Engineer: A phenylalanine stands out at this site, surrounded by aromatic rings from the binder. It belongs to our target, a VanZ like family protein from Paenibacillaceae.

Target sequence: MNQTNRRRILRFVPAAVWMAVIFGFSSRTGDEMNTMLPFFQKFLPNMASFDWGHFLAYFLLAAALDYGIGAKGDRILYKLMIIIACGVYGVTDEFHQSFVGGRMTDPMDIRNDMIGAAIWVILVSFPILKKRWRKVAP

Starting minibinder, 77 residues: DFFFNFFAFFFAGGKQIQFLQAAQKARKKIRGAKSPRRAYRLLARRLLRFRRRKGYTSTRSIRIYVRRYVLRRYGSF

Co-folded model of the target and the binder:
Amino acid sequence: MNQTNRRRILRFVPAAVWMAVIFGFSSRTGDEMNTMLPFFQKFLPNMASFDWGHFLAYFLLAAALDYGIGAKGDRILYKLMIIIACGVYGVTDEFHQSFVGGRMTDPMDIRNDMIGAAIWVILVSFPILKKRWRKVAP
Amino acid sequence: DFFFNFFAFFFAGGKQIQFLQAAQKARKKIRGAKSPRRAYRLLARRLLRFRRRKGYTSTRSIRIYVRRYVLRRYGSF
């Protein structure tokens, strides 16, 4: 790796930040989240019927990893690496959550993490979206 | 901080929200427990039953939750 490519490592800062944010969310205990329960019961009662949080969080992580990788992310090998990286991080996040009181843990969350990442990867495989995305993430 | 807890709750997912609702109801039903051991036993039983009905969840996470609740309410075991 030459010196001009060291700025490419800095492109992974958004992914690192989002990973830290996910860790912070996963560190919230059931009691801490319970303070928000009345608000969601009153204004957003339908949220209890969906398990979409891991899908969205890991969709965004996949996007951040793709940004870090750049144009090489158009190659199928790197798309698979993004999905696997999200799955691995999901395993560590799930393990961490098992030590946080009042958090609902479920091995199926890792599947949802990887599906969320796969949705991102599939979306940017379409030519129009690939072109627009690579203008932001060359 | 309001936004951090809001988004932590938002990303927690439906199963987590259902667990919090079940825990709230269970805590109300055991308010009459006279001792920390009875409160622990009753609350843990109800939340482990919820775990069984709704699918897998870590028994460790539930035990930590129940221990902290009992310690806060009774001061000690």
């Amino acid at each position: 790796m030459n010196q001009t490519n060291r700025r490419r490592i800095l492109r992974f800062v958004p992914a690192a930040v989002w990973m830290a944010v996910i860790f912070g969310f996963s560190s919230r205990t059931g009691d801490e989240m319970n303070t928000m329960l009345p608000f969601f019961q009153k204004f957003l009662p339908n949220m209890a019927s969906f398990d979409w949080g891991h899908f969205l969080a890991y969709f965004l992580l996949a996007a951040a990893l793709d940004y870090g990788i750049g144009a090489k992310g158009d190659r199928i090998l790197y798309k698979l690496m993004i999905i696997i990286a999200c799955g691995v991080y999901g395993v560590t996040d799930e393990f961490h959550q098992s030590f946080v009181g009042g958090r609902m843990t479920d091995p199926m969350d890792i599947r949802n993490d990887m599906i969320g990442a796969a949705i991102w990867v599939i979306l940017v495989s379409f030519p129009i979206l690939k072109k627009r995305w690579r203008k932001v993430a060359p | 901080d309001f936004f951090f807890n809001f988004f932590a709750f938002f990303f927690a997912g439906g199963k987590q929200i259902q667990f919090l609702q079940a825990a709230q109801k269970a805590r109300k039903k055991i308010r009459g427990a006279k001792s920390p051991r009875r409160a622990y036993r009753l609350l843990a039983r109800r939340l482990l039953r919820f775990r069984r009905r709704k699918g897998y969840t870590s028994t460790r996470s539930i035990r930590i939750y129940v221990r902290r609740y009992v310690l806060r309410r009774y001061g000690s075991f």

How do they fit together?

Analyst: That residue is target F25. Binder helix 1 covers it and the hydrophobic patch around target M36 and F40. Helix 2 meets target F50 and D51, while a binder loop and helix 4 follow target S98 to D106. All structures and mutation effects here are computed predictions, not measurements.

Engineer: The first trial combines A12→V in helix 1, S58→K in the loop and R68→A in helix 4. What happens?

Analyst: Predicted binding is far weaker, with no reliable placement of the binder. S58 originally rests against target S98 and hydrogen-bonds to T105, while binder A12 and R68 make little contact. Lysine may not fit there, though the other mutations could also be responsible.

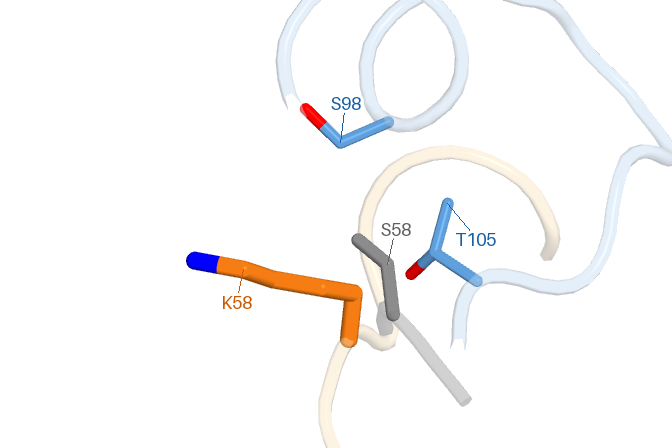
S58→K beside target S98 and T105, with the old side chain gray, the new one orange and target residues blue. These views use one predicted model apiece and draw its polar contacts as dashes; the description keeps to bonds found in a majority of the models.

Engineer: What about F6→M and F7→Y in helix 1, with K15→M in helix 2?

Analyst: This ranks far worse than the start, and its pose is uncertain. The original rings cover target F25, M36, F39 and F40, and binder K15 pairs with target D106. Methionine cannot form that salt bridge, which may be part of the cost.

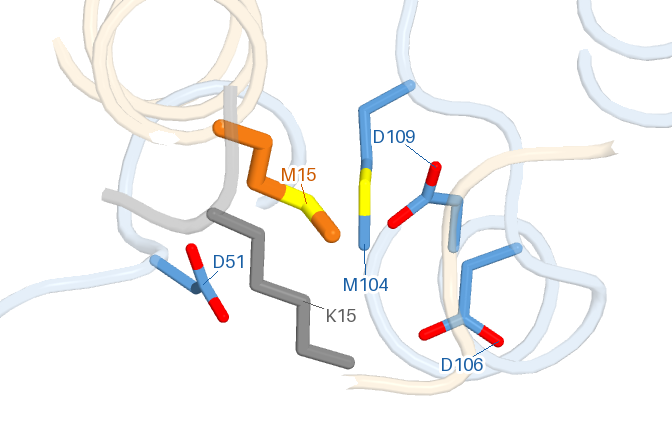
K15→M overlaid on the earlier pose, near target D51, M104, D106 and D109.

Engineer: And F2→W with F4→Y, early in helix 1?

Analyst: The pair is predicted to be tolerated, without gain, so the start remains the current lead. Binder W2 still covers target M36, and Y4 keeps target F25 while losing G24 and R28.

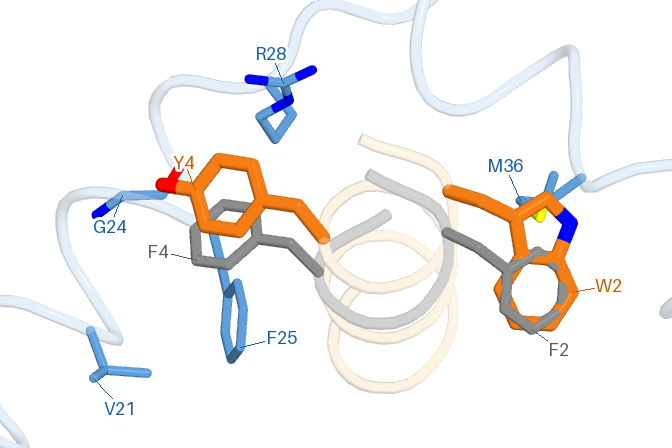
F4→Y and F2→W with target G24, F25, R28 and M36.

Engineer: Suppose F2→Q comes with G13→Y and G14→R, at the turn into helix 2.

Analyst: Computed binding goes down sharply, and no dependable pose emerges. Binder G14 normally hydrogen-bonds through its backbone to target F50 and D51. Large side chains could obstruct that approach or distort a turn suited to glycine.

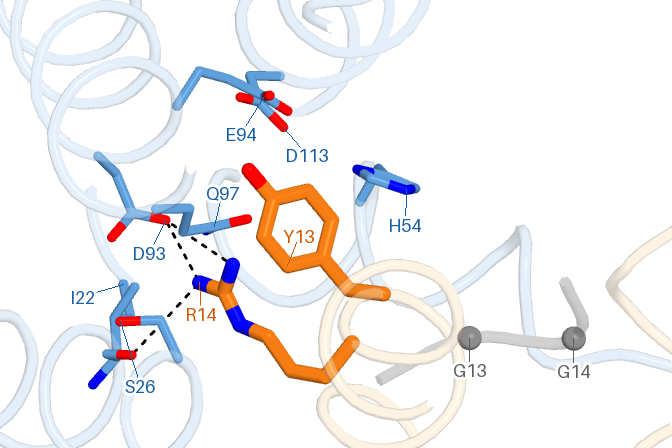
G13→Y and G14→R with target residues including H54, D93 and Q97.

Engineer: How do F11→Y, I17→M and I64→Y fare, in helices 1, 2 and 4?

Analyst: They are predicted to strengthen binding, and this becomes the current lead. Binder Y11 keeps target F25 and A57, trades W18, G53 and L56 for I22, H54 and Y58, and hydrogen-bonds to Y58 and D93. Its hydroxyl plausibly satisfies polar groups that phenylalanine cannot. The flexible M17 adds target F40 and Q41 to M47 and A48, while Y64 keeps target F99 but loses G101. No single mutation can take the credit.

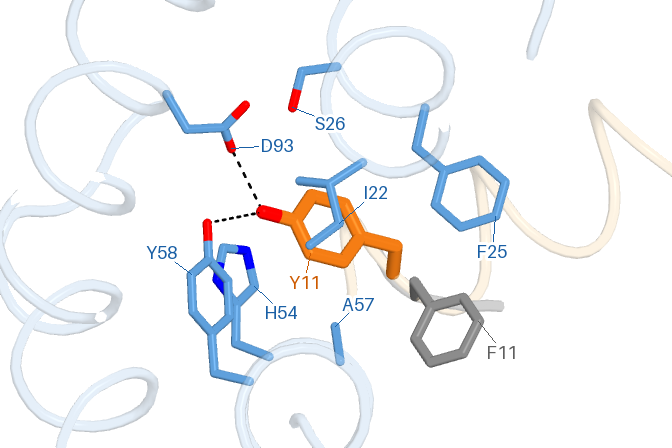
F11→Y among target I22, F25, H54, A57, Y58 and D93.

Engineer: From there, what do N5→Y in helix 1 and T57→L in the loop do?

Analyst: They rank far worse. Binder Y5 adds target R28 to M36, but L57 exchanges hydrogen bonds with target T105 for contact with M104. Neighbouring S58 also loses its bond to T105, although Y56 gains one. The loop seems to pair less favorably with the target.

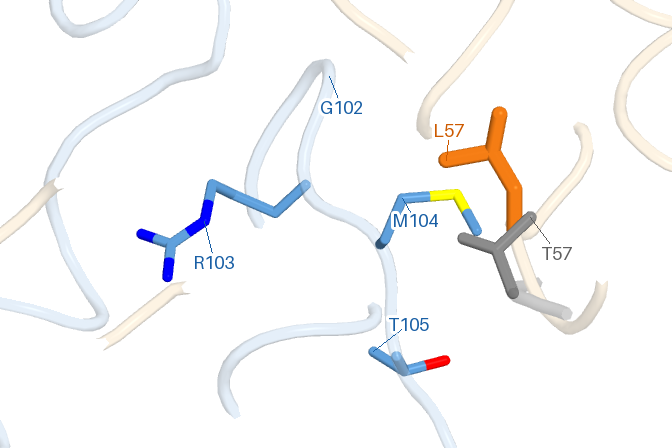
T57→L beside target G102, R103, M104 and T105.

Engineer: What of A8→K in helix 1 with S61→D in helix 4?

Analyst: The combination is predicted to be very damaging, leaving the pose unresolved. In the current lead, A8 sits against target F25 and R28, and S61 bonds to the target backbone at V100, G102 and R103. Both spots may be too tight for larger, charged residues.

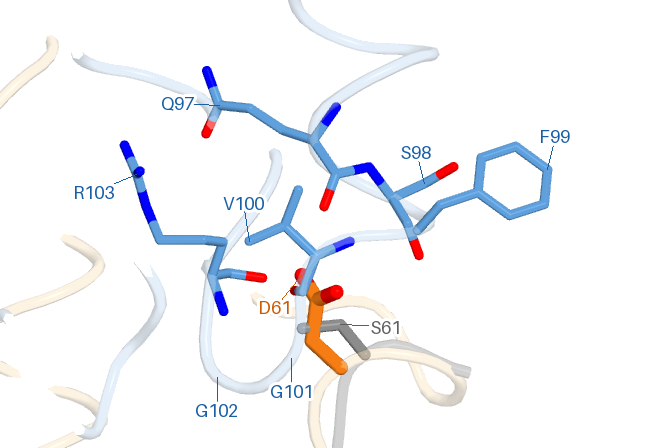
S61→D superimposed on the earlier pose, along target Q97 to R103.

Engineer: And A22→E in helix 2, with the reversal Y64→I?

Analyst: Computed binding goes up, and both are carried forward. Binder I64 regains target G101 alongside F99, perhaps fitting better than a ring. E22 has no stable target partner, and binder R68 loses a salt bridge to target D31, so contacts explain the gain only partly.

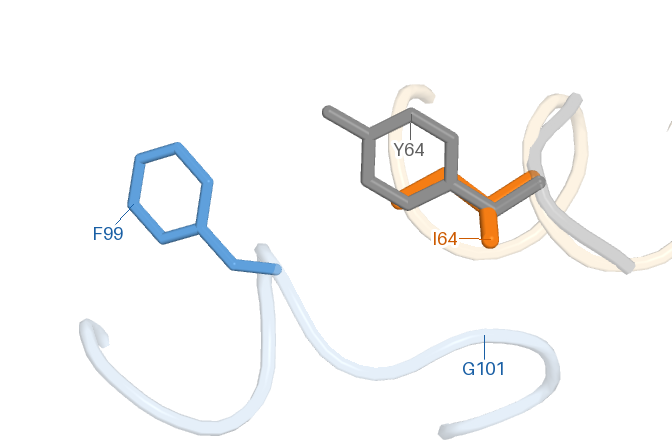
Y64→I next to target F99 and G101.

Engineer: Does F2→H with S58→A change anything?

Analyst: Predicted binding stays about level, and neither is kept. Binder H2 only grazes target M36. A58 loses the bond to target R103 but retains its backbone bond to T105, suggesting that the serine hydroxyl is dispensable.

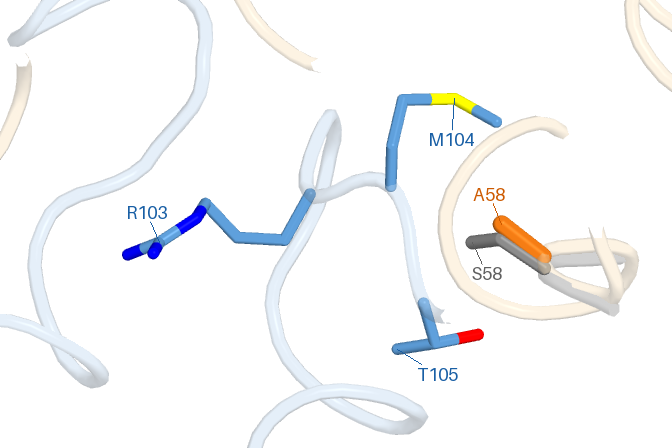
S58→A beside target R103, M104 and T105.

Engineer: How about A8→V, with K15→F and F19→I in helix 2?

Analyst: These are predicted to weaken binding greatly, with no trustworthy pose. In the current lead, K15 forms a salt bridge with target D109, and F19 lies on target G102 and M104. Losing the charge, reshaping that packing or crowding position 8 could each contribute.

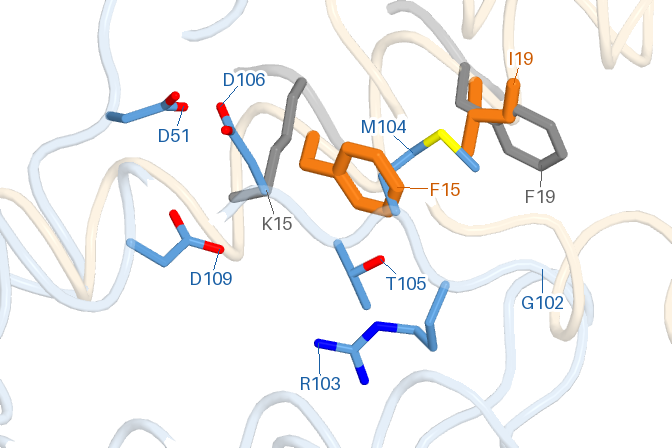
K15→F and F19→I overlaid on the earlier pose, near target D51, G102, M104 and D109.

Engineer: What follows from A8→Q, Y56→F in the loop and Y65→F in helix 4?

Analyst: The variant ranks worse. All three keep their target partners, with Q8 adding M33 and F65 adding G30 and G101. Binder F6, K15 and L20 lose some packing, but other contacts appear, so the cause is unclear.

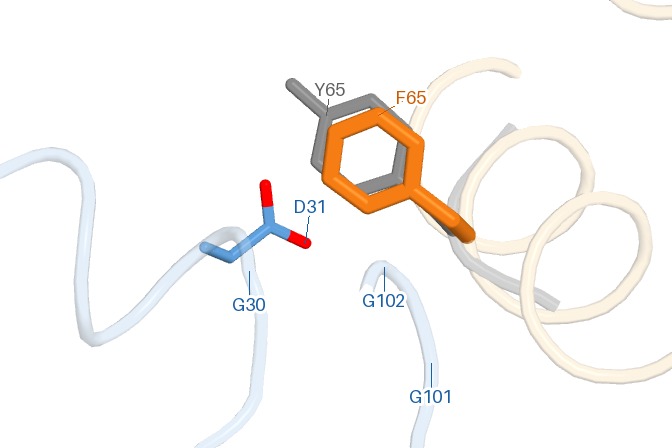
Y65→F with target G30, D31, G101 and G102.

Engineer: Take F7→N, I64→L and R68→V together.

Analyst: Predicted binding is much weaker, and the binder cannot be placed reliably. F7 ordinarily rests on target F25, and I64 on target F99 and G101, while R68 is peripheral. Replacing an aromatic ring with a small polar amide is a plausible cause, though not an isolated one.

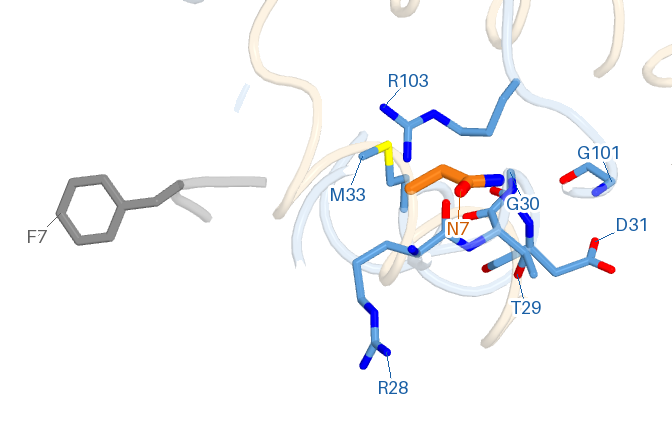
F7→N superimposed on the earlier pose, with target residues including R28, D31 and M33.

Engineer: And K28→A in helix 2, with F77→L at the binder's tail?

Analyst: Computed binding is essentially unchanged, so the current lead stays. Neither position engages the target consistently, before or after.

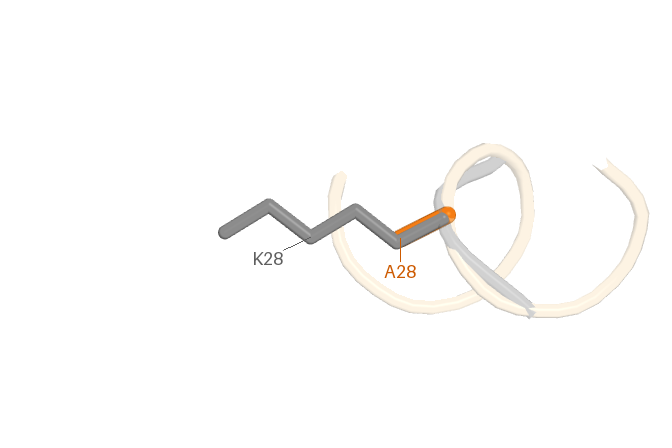
K28→A, with no target residue near enough to draw.

Engineer: What does R27→K in helix 2 do alongside S61→R?

Analyst: The pair ranks far worse. Binder position 27 only brushes target N34 either way. R61 bonds to target S98 and T105 but loses serine's backbone pairing with S98 and G102. Binder T57, S58 and I64 also lose contacts, suggesting that arginine's bulk displaces this region.

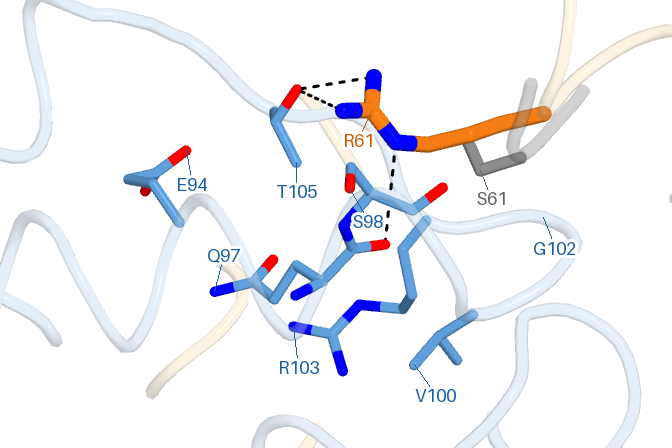
S61→R among target residues including S98, G102, R103 and T105.

Engineer: What if S61→D comes with I64→T and, in helix 2, Q24→E?

Analyst: Computed binding goes down steeply. Binder E24 remains marginal, D61 keeps backbone pairing with target G102 but not S98, and T64 loses target F99. Binder G14 and T57 lose backbone bonds too. This again suggests that position 61 needs something small and neutral, although it never changes alone.

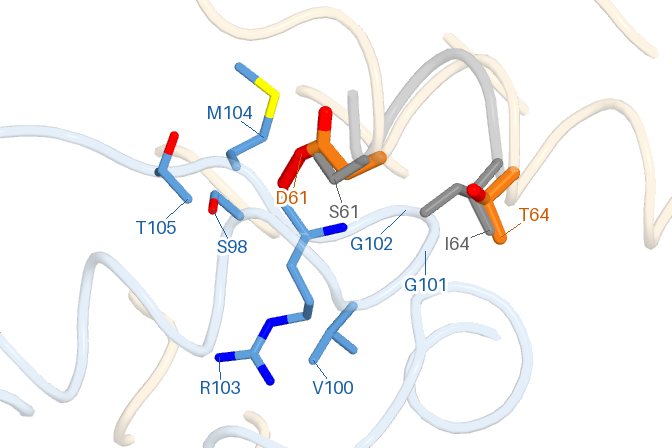
S61→D and I64→T near target S98, G101, G102 and R103.

Engineer: How does F6→M fare with L20→T in helix 2?

Analyst: They are predicted to weaken binding. Binder M6 keeps target F39 and F40 but loses M36 and L44, while T20 keeps target N34 and L37 but loses G30 and M33. The smaller side chains probably cover this largely hydrophobic surface less well.

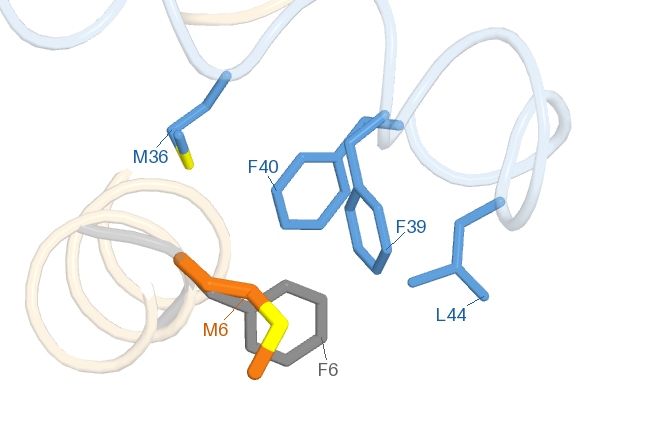
F6→M against target M36, F39, F40 and L44.

Engineer: Which design comes out best overall?

Analyst: The one carrying F11→Y, I17→M and A22→E. It ranks far better than the start, and its interface is predicted with confidence.

Final sequence: DFFFNFFAFFYAGGKQMQFLQEAQKARKKIRGAKSPRRAYRLLARRLLRFRRRKGYTSTRSIRIYVRRYVLRRYGSF

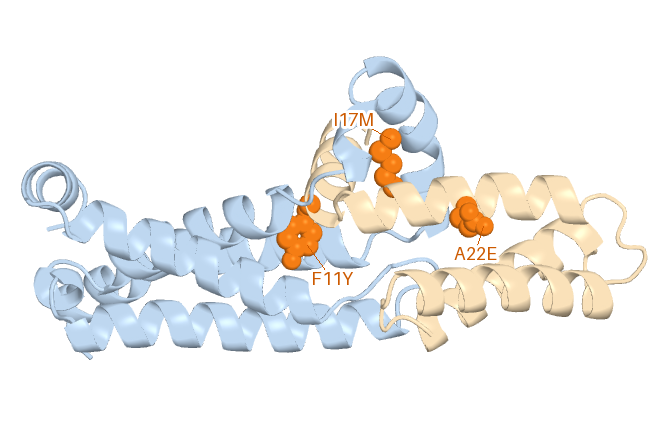
The final complex, with the target pale blue, the binder pale orange and side chains that differ from the start as orange spheres.

Engineer: So what does this target want from a binder?

Analyst: The predictions favor aromatic rings at binder positions 6 and 7, with methionine at 17 and leucine at 20, covering target F25 and the patch from M33 to M47. They favor tyrosine at 11, reaching target Y58 and D93, and lysine at 15 near target D106 and D109. Along target S98 to T105, they prefer threonine at 57, a small residue at 58, serine at 61 and isoleucine at 64, preserving close backbone pairing. Binder positions 2, 28 and 77 look permissive.

They disfavor bulk at binder positions 8, 13 and 14, large or charged residues at 58 and 61, and removing the charge at 15. Because every trial combines mutations, each of these preferences remains an inference.